# Shaping a nanobody against a GCN5 acetyltransferase

A glutamate projects from a helix of the putative N-acetyltransferase GCN5 from Magnetofaba australis, and several nanobody side chains gather around it. Beside it lie a hydrophobic patch and a strand offering hydrogen bonds. The structures and binding effects discussed here are calculated estimates that experiments would have to confirm.

Target sequence: MENFVEPLTLRHAPPSAEIYNALRSAVGWPAIDPAITAPALADSRYAVTLMAGDQPVGCGRVIGDGIYYYIQDVIVIPDYQGRGCGAQIVDALMAWLQQNAPGRFIGLMAAAGKSRFYEKYGFEAHDADRPGMSRRA

Starting nanobody: QVQLVESGGGLVQAGGSLRLSCAASGYTFDTYFTGWYRQAPGKERELVAGILGRLDITYYADSVKGRFTISRDNAKNTVYLQMNSLKPEDTAVYYCAAERLKSSSKRYWGQGTQVTVSS

Numbering runs sequentially along each chain, not by an antibody scheme. The glutamate is target Glu18, contacted by the binder's Phe33, Tyr37, Leu47 and Arg107. All mutations are in the binder, and each mutant is built on and compared with the current lead, initially the starting nanobody.

## Tyr59 to Trp, Leu101 to Ile

Predicted affinity is lower. In CDR2, Trp59 keeps target Asn21 and Ala31 but leaves Ala22. In CDR3, Ile101 still packs against target Ile19 and Pro56 but loses a backbone hydrogen bond to Arg11. Binder Glu99 also releases target Ser16. Together these losses may outweigh binder Lys102's new contact with target Met51 and salt bridge to Asp54.

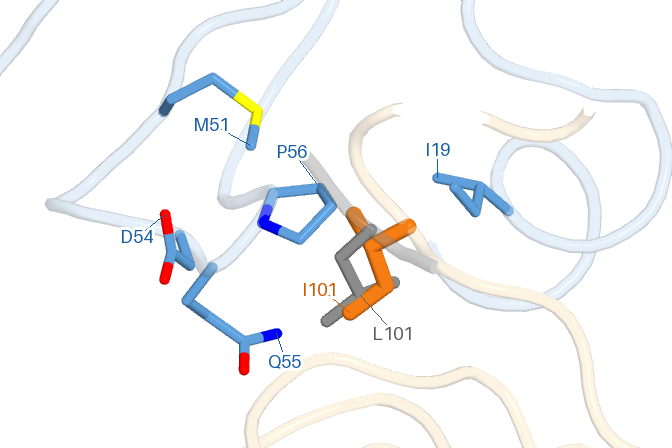
Leu101 to Ile near target Ile19 and Pro56, with the old side chain gray, the new one orange and target residues blue. Here and below, any dashes link polar atoms that lie close in one sampled model; the text goes by what most predictions agree on, which may be fewer bonds.

## Phe33 to His, Leu52 to Tyr

This mutant shows a large predicted loss and no reliable binding pose. In the current lead, Phe33 in CDR1 rests against target Glu18, and Leu52 in CDR2 covers target Ile19, Ala22 and Pro56. That hydrophobic patch may not accommodate a larger, more polar tyrosine.

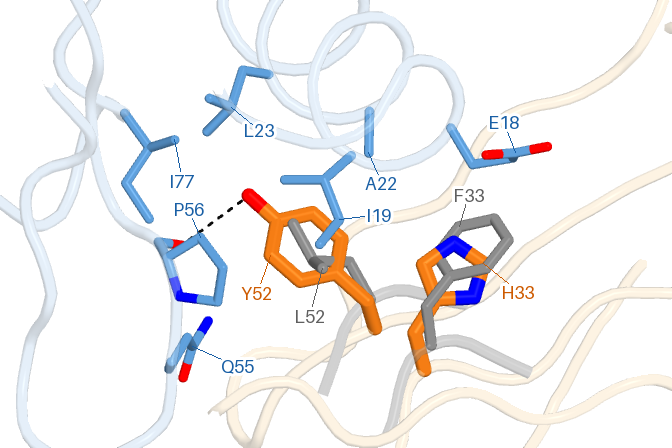
Leu52 to Tyr and Phe33 to His beside target Glu18, Ile19, Ala22 and Pro56.

## Leu55 to Ile, Leu101 to Tyr, Ser104 to Ile, Arg107 to Pro

Predicted affinity falls sharply, and the complex cannot be modelled with confidence. Proline cannot replace Arg107's salt bridge to target Glu18 and may distort CDR3. The other mutations alter residues touching target Gln55, Ile19 and Arg11, so the cause remains open.

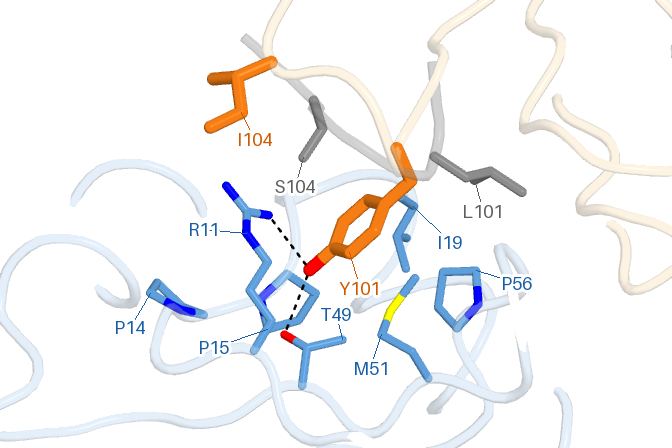
Leu101 to Tyr and Ser104 to Ile near target Arg11, Ile19 and Pro56.

## Glu99 to Ile, Leu101 to Ala

The pair brings a predicted gain and becomes the current lead. Glu99 hydrogen-bonded to target Ser16 but placed a negative charge near target Glu18. Ile99 packs against Glu18 instead, plausibly relieving repulsion. Ala101 retains only target Pro56, while binder Lys102 gains a salt bridge to target Asp54 and binder Ser104 meets target Ser16. Neither mutation is tested alone.

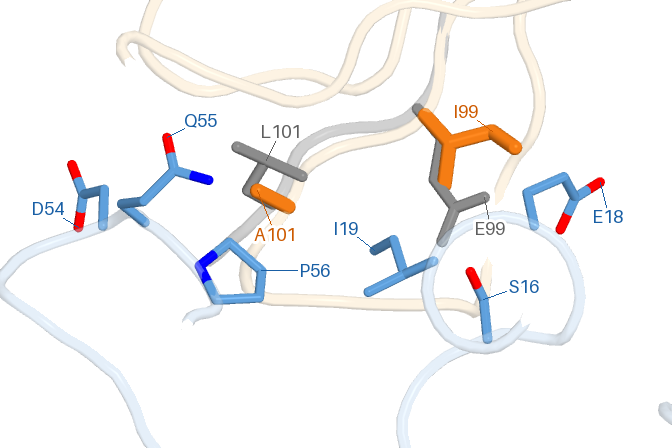
Glu99 to Ile and Leu101 to Ala beside target Ser16, Glu18 and Pro56.

## Phe29 to Leu, Asp56 to Gly, Arg100 to Asn, Ser104 to Pro

Predicted affinity is higher, and all four mutations carry forward into the current lead. Pro104 packs against target Arg11, whereas serine lay against Ser16. Asn100 gives up a marginal contact with target Ile19, and binder positions 29 and 56 make no persistent contact before or after. Proline may stiffen CDR3, but the contacts alone do not explain the result.

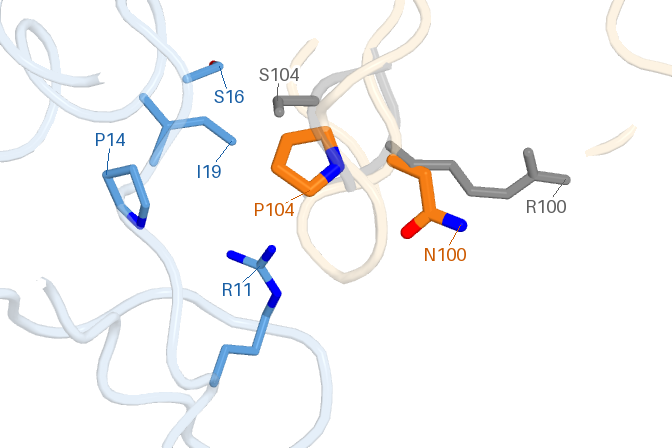
Ser104 to Pro and Arg100 to Asn near target Arg11, Ser16 and Ile19.

## Gly53 to Val, Leu55 to Val

A large predicted loss follows, with no dependable pose. In the current lead, Gly53 grazes target Gln55, while Leu55 packs against it and makes a backbone hydrogen bond. Valines, which branch close to the backbone, may disturb this CDR2 turn.

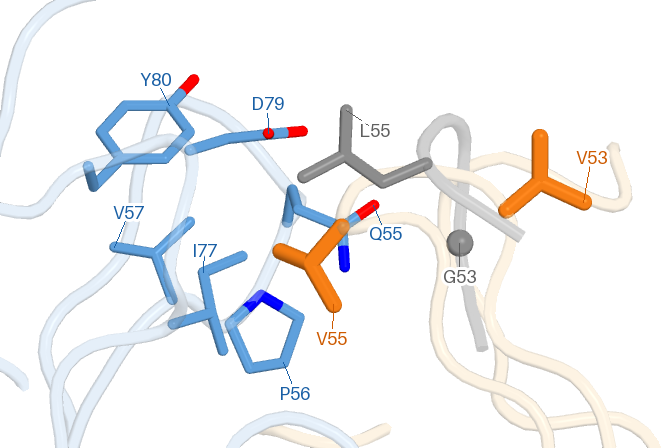
Gly53 to Val and Leu55 to Val near target Gln55, overlaid on the current lead's pose.

## Arg54 to Ser, Ile57 to Val

Predicted affinity is much lower. Binder Arg54 forms a salt bridge with target Glu6, hydrogen-bonds to Tyr80 and the Ala52 backbone, and packs against Gln55. Serine keeps only a backbone bond to Gln55. The shorter Val57 holds target Ala22 but loses Ile77. Both probably sacrifice useful reach.

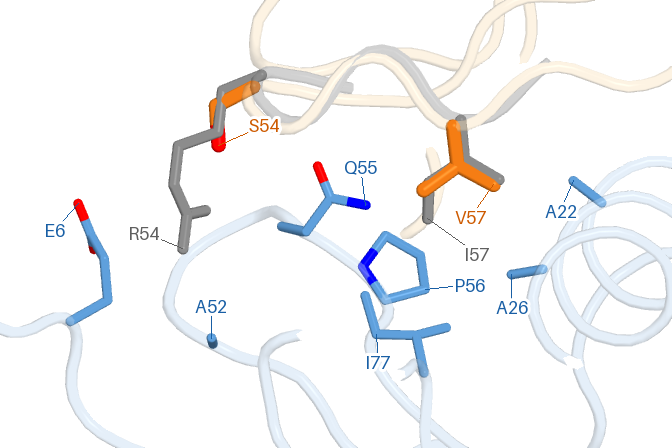
Arg54 to Ser and Ile57 to Val with target Glu6, Ala22, Ala52, Gln55 and Ile77.

## Leu55 to His, Arg107 to Lys

Here the predicted loss is large. Lys107 preserves the salt bridge to target Glu18. His55 leaves target Gln55 to pack against Ile77 and Tyr80 and hydrogen-bond to Asp79, while binder Arg54 loses its bonds to target Ala52 and Tyr80. The new contacts seem to come at the expense of CDR2's existing network.

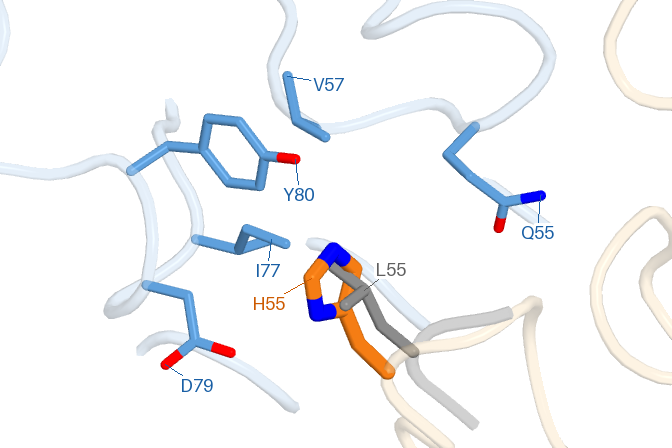
Leu55 to His among target Gln55, Ile77, Asp79 and Tyr80.

## Gly53 to Thr, Arg54 to Leu, Ile57 to Ala, Ala101 to Tyr

Predicted affinity drops steeply, and no trustworthy pose emerges. Leucine cannot reproduce Arg54's salt bridge to target Glu6, and alanine offers less surface to target Ala22 and Ile77. Added bulk beside target Gln55 and Pro56 may also contribute.

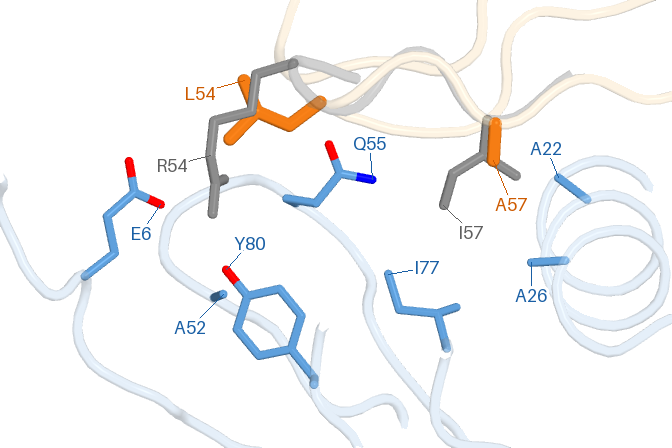
Arg54 to Leu and Ile57 to Ala near target Glu6, Ala22 and Ile77, overlaid on the current lead's pose.

## Leu52 to Phe, Ile99 to Leu

These hydrophobic swaps give a large predicted loss. Phe52 keeps target Ile19, Ala22 and Pro56 and adds Gln55, and Leu99 still meets target Glu18. However, binder Thr58 loses its backbone hydrogen bond to target Ser25, suggesting that the ring displaces CDR2.

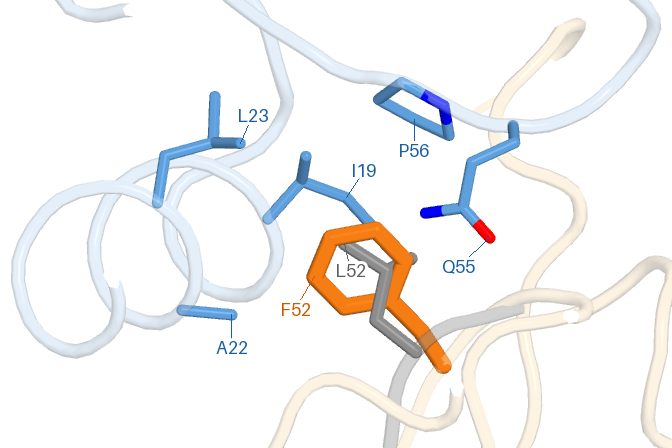
Leu52 to Phe against target Ile19, Ala22, Gln55 and Pro56.

## Arg54 to Leu, Tyr59 to Trp

The mutant's predicted affinity is far lower. Like serine, Leu54 retains only the backbone bond to target Gln55. Trp59 keeps target Asn21 and trades Ala31 for Pro34. Fresh packing elsewhere, on target Ala26 and Met51, apparently cannot replace the arginine's polar contacts.

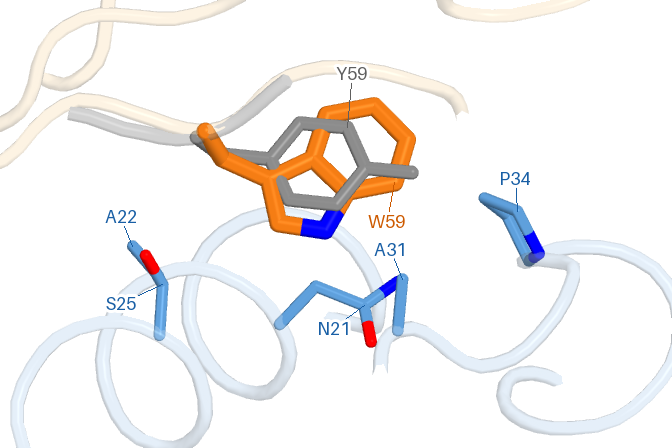
Tyr59 to Trp near target Asn21, Ala31 and Pro34.

## Leu52 to Val, Gly53 to Tyr

The result is a large predicted loss, without a credible pose. Valine may be too short to span target Ile19, Ala22 and Pro56, while tyrosine adds a ring where glycine lay close to target Gln55.

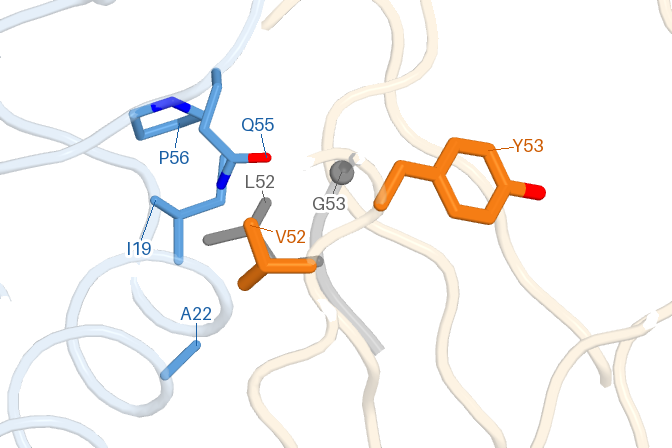
Leu52 to Val and Gly53 to Tyr near target Ile19, Gln55 and Pro56, overlaid on the current lead's pose.

## Gly53 to Asp, Lys102 to Phe

Predicted affinity is greatly reduced, and the binder's placement is uncertain. Phenylalanine cannot keep Lys102's salt bridge to target Asp54. Aspartate adds both a side chain and a negative charge to the CDR2 turn, and either mutation could be responsible.

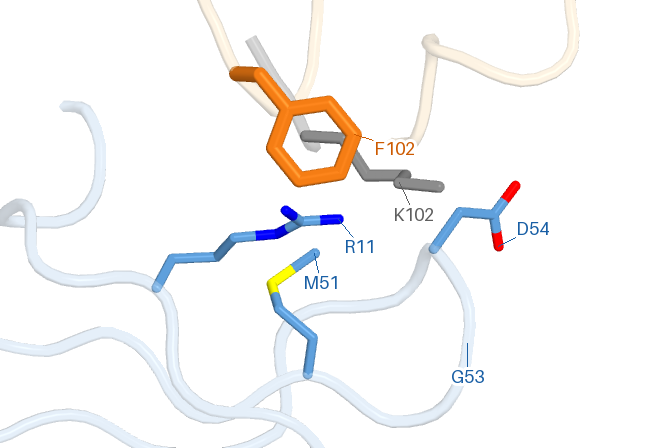
Lys102 to Phe near target Arg11, Met51 and Asp54.

## Thr31 to His, Leu52 to Thr

This pair incurs a large predicted loss and yields no convincing complex. Histidine is bulkier than Thr31, which packs against target Asp54. Threonine at 52 is shorter and more polar than leucine, probably a poor match for the hydrophobic patch.

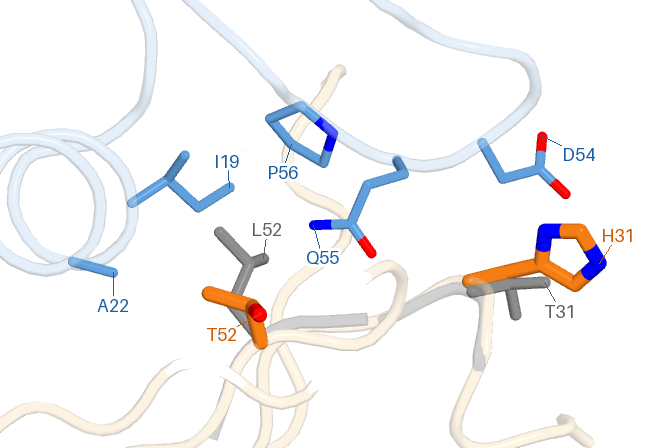
Leu52 to Thr and Thr31 to His near target Ile19, Asp54 and Pro56, overlaid on the current lead's pose.

## Gly53 to Leu, Arg54 to Tyr

Predicted affinity is much lower, with the pose unresolved. Tyrosine can hydrogen-bond but lacks the charge to pair with target Glu6. Every Gly53 replacement tried accompanies a lost pose, hinting that the turn needs glycine, although none is isolated.

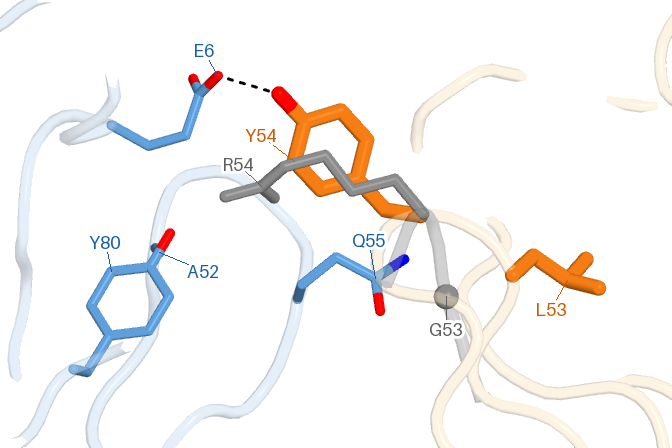
Arg54 to Tyr and Gly53 to Leu beside target Glu6, Ala52, Gln55 and Tyr80.

## Thr58 to Trp, Tyr59 to Phe

There is a predicted loss. Trp58 keeps the backbone hydrogen bond to target Ser25 without adding packing. Phe59, lacking tyrosine's hydroxyl, holds target Asn21 and exchanges Ala31 for Ala22. These small contact changes leave the cause unclear.

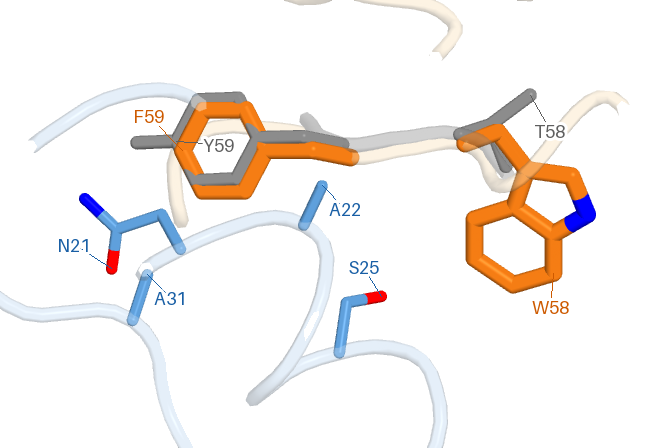
Thr58 to Trp and Tyr59 to Phe near target Asn21, Ala22, Ser25 and Ala31.

## Thr31 to Asp, Thr34 to Asn, Leu52 to Phe, Ile99 to Ala

Predicted affinity falls far below the current lead's, and no pose is well supported. Asp31 may repel target Asp54, Phe52 may crowd the hydrophobic patch, and Ala99 offers target Glu18 less packing. Binder Thr34 had no persistent target contact.

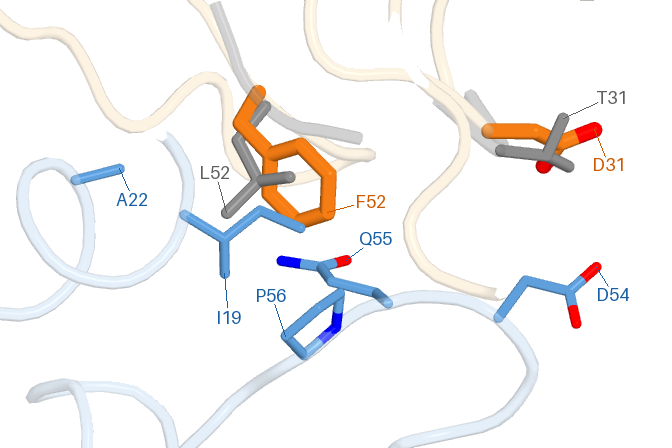
Leu52 to Phe and Thr31 to Asp near target Ile19, Asp54 and Pro56.

## What this target wants from a binder

The best design carries Phe29 to Leu, Asp56 to Gly, Glu99 to Ile, Arg100 to Asn, Leu101 to Ala and Ser104 to Pro. Its modelled interface is confident, and its predicted affinity is far higher than the starting nanobody's.

Final nanobody: QVQLVESGGGLVQAGGSLRLSCAASGYTLDTYFTGWYRQAPGKERELVAGILGRLGITYYADSVKGRFTISRDNAKNTVYLQMNSLKPEDTAVYYCAAINAKSPSKRYWGQGTQVTVSS

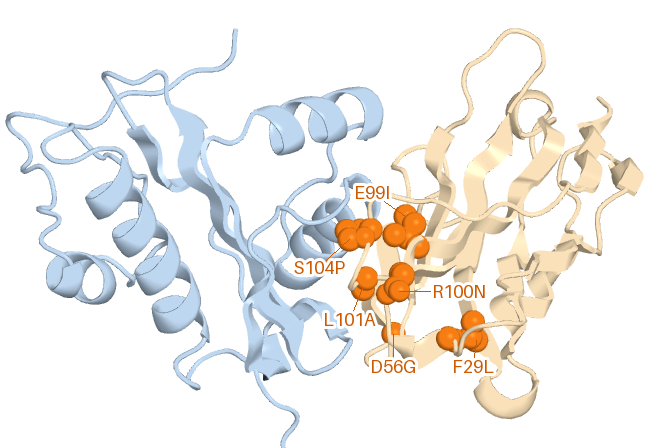
The final complex, with the target pale blue, the binder pale orange and side chains that differ from the start as orange spheres.

Because the mutations come in groups, preferences at single positions are inferences. In CDR2, the predictions favor Leu52 on the hydrophobic patch, glycine at 53, and Arg54 reaching target Glu6, Ala52 and Tyr80. They also favor Leu55 against target Gln55, Ile57 against Ala22 and Ile77, and Tyr59 against Asn21 and Ala31.

Around target Glu18, they favor uncharged Ile99 alongside Phe33, Tyr37 and positively charged Arg107. Binder Lys102 complements target Asp54, and compact Ala101 and Pro104 fit against target Pro56 and Arg11. The predictions argue against resizing binder Leu52, adding a side chain at 53, removing salt bridges, or placing acidic residues beside the target's own.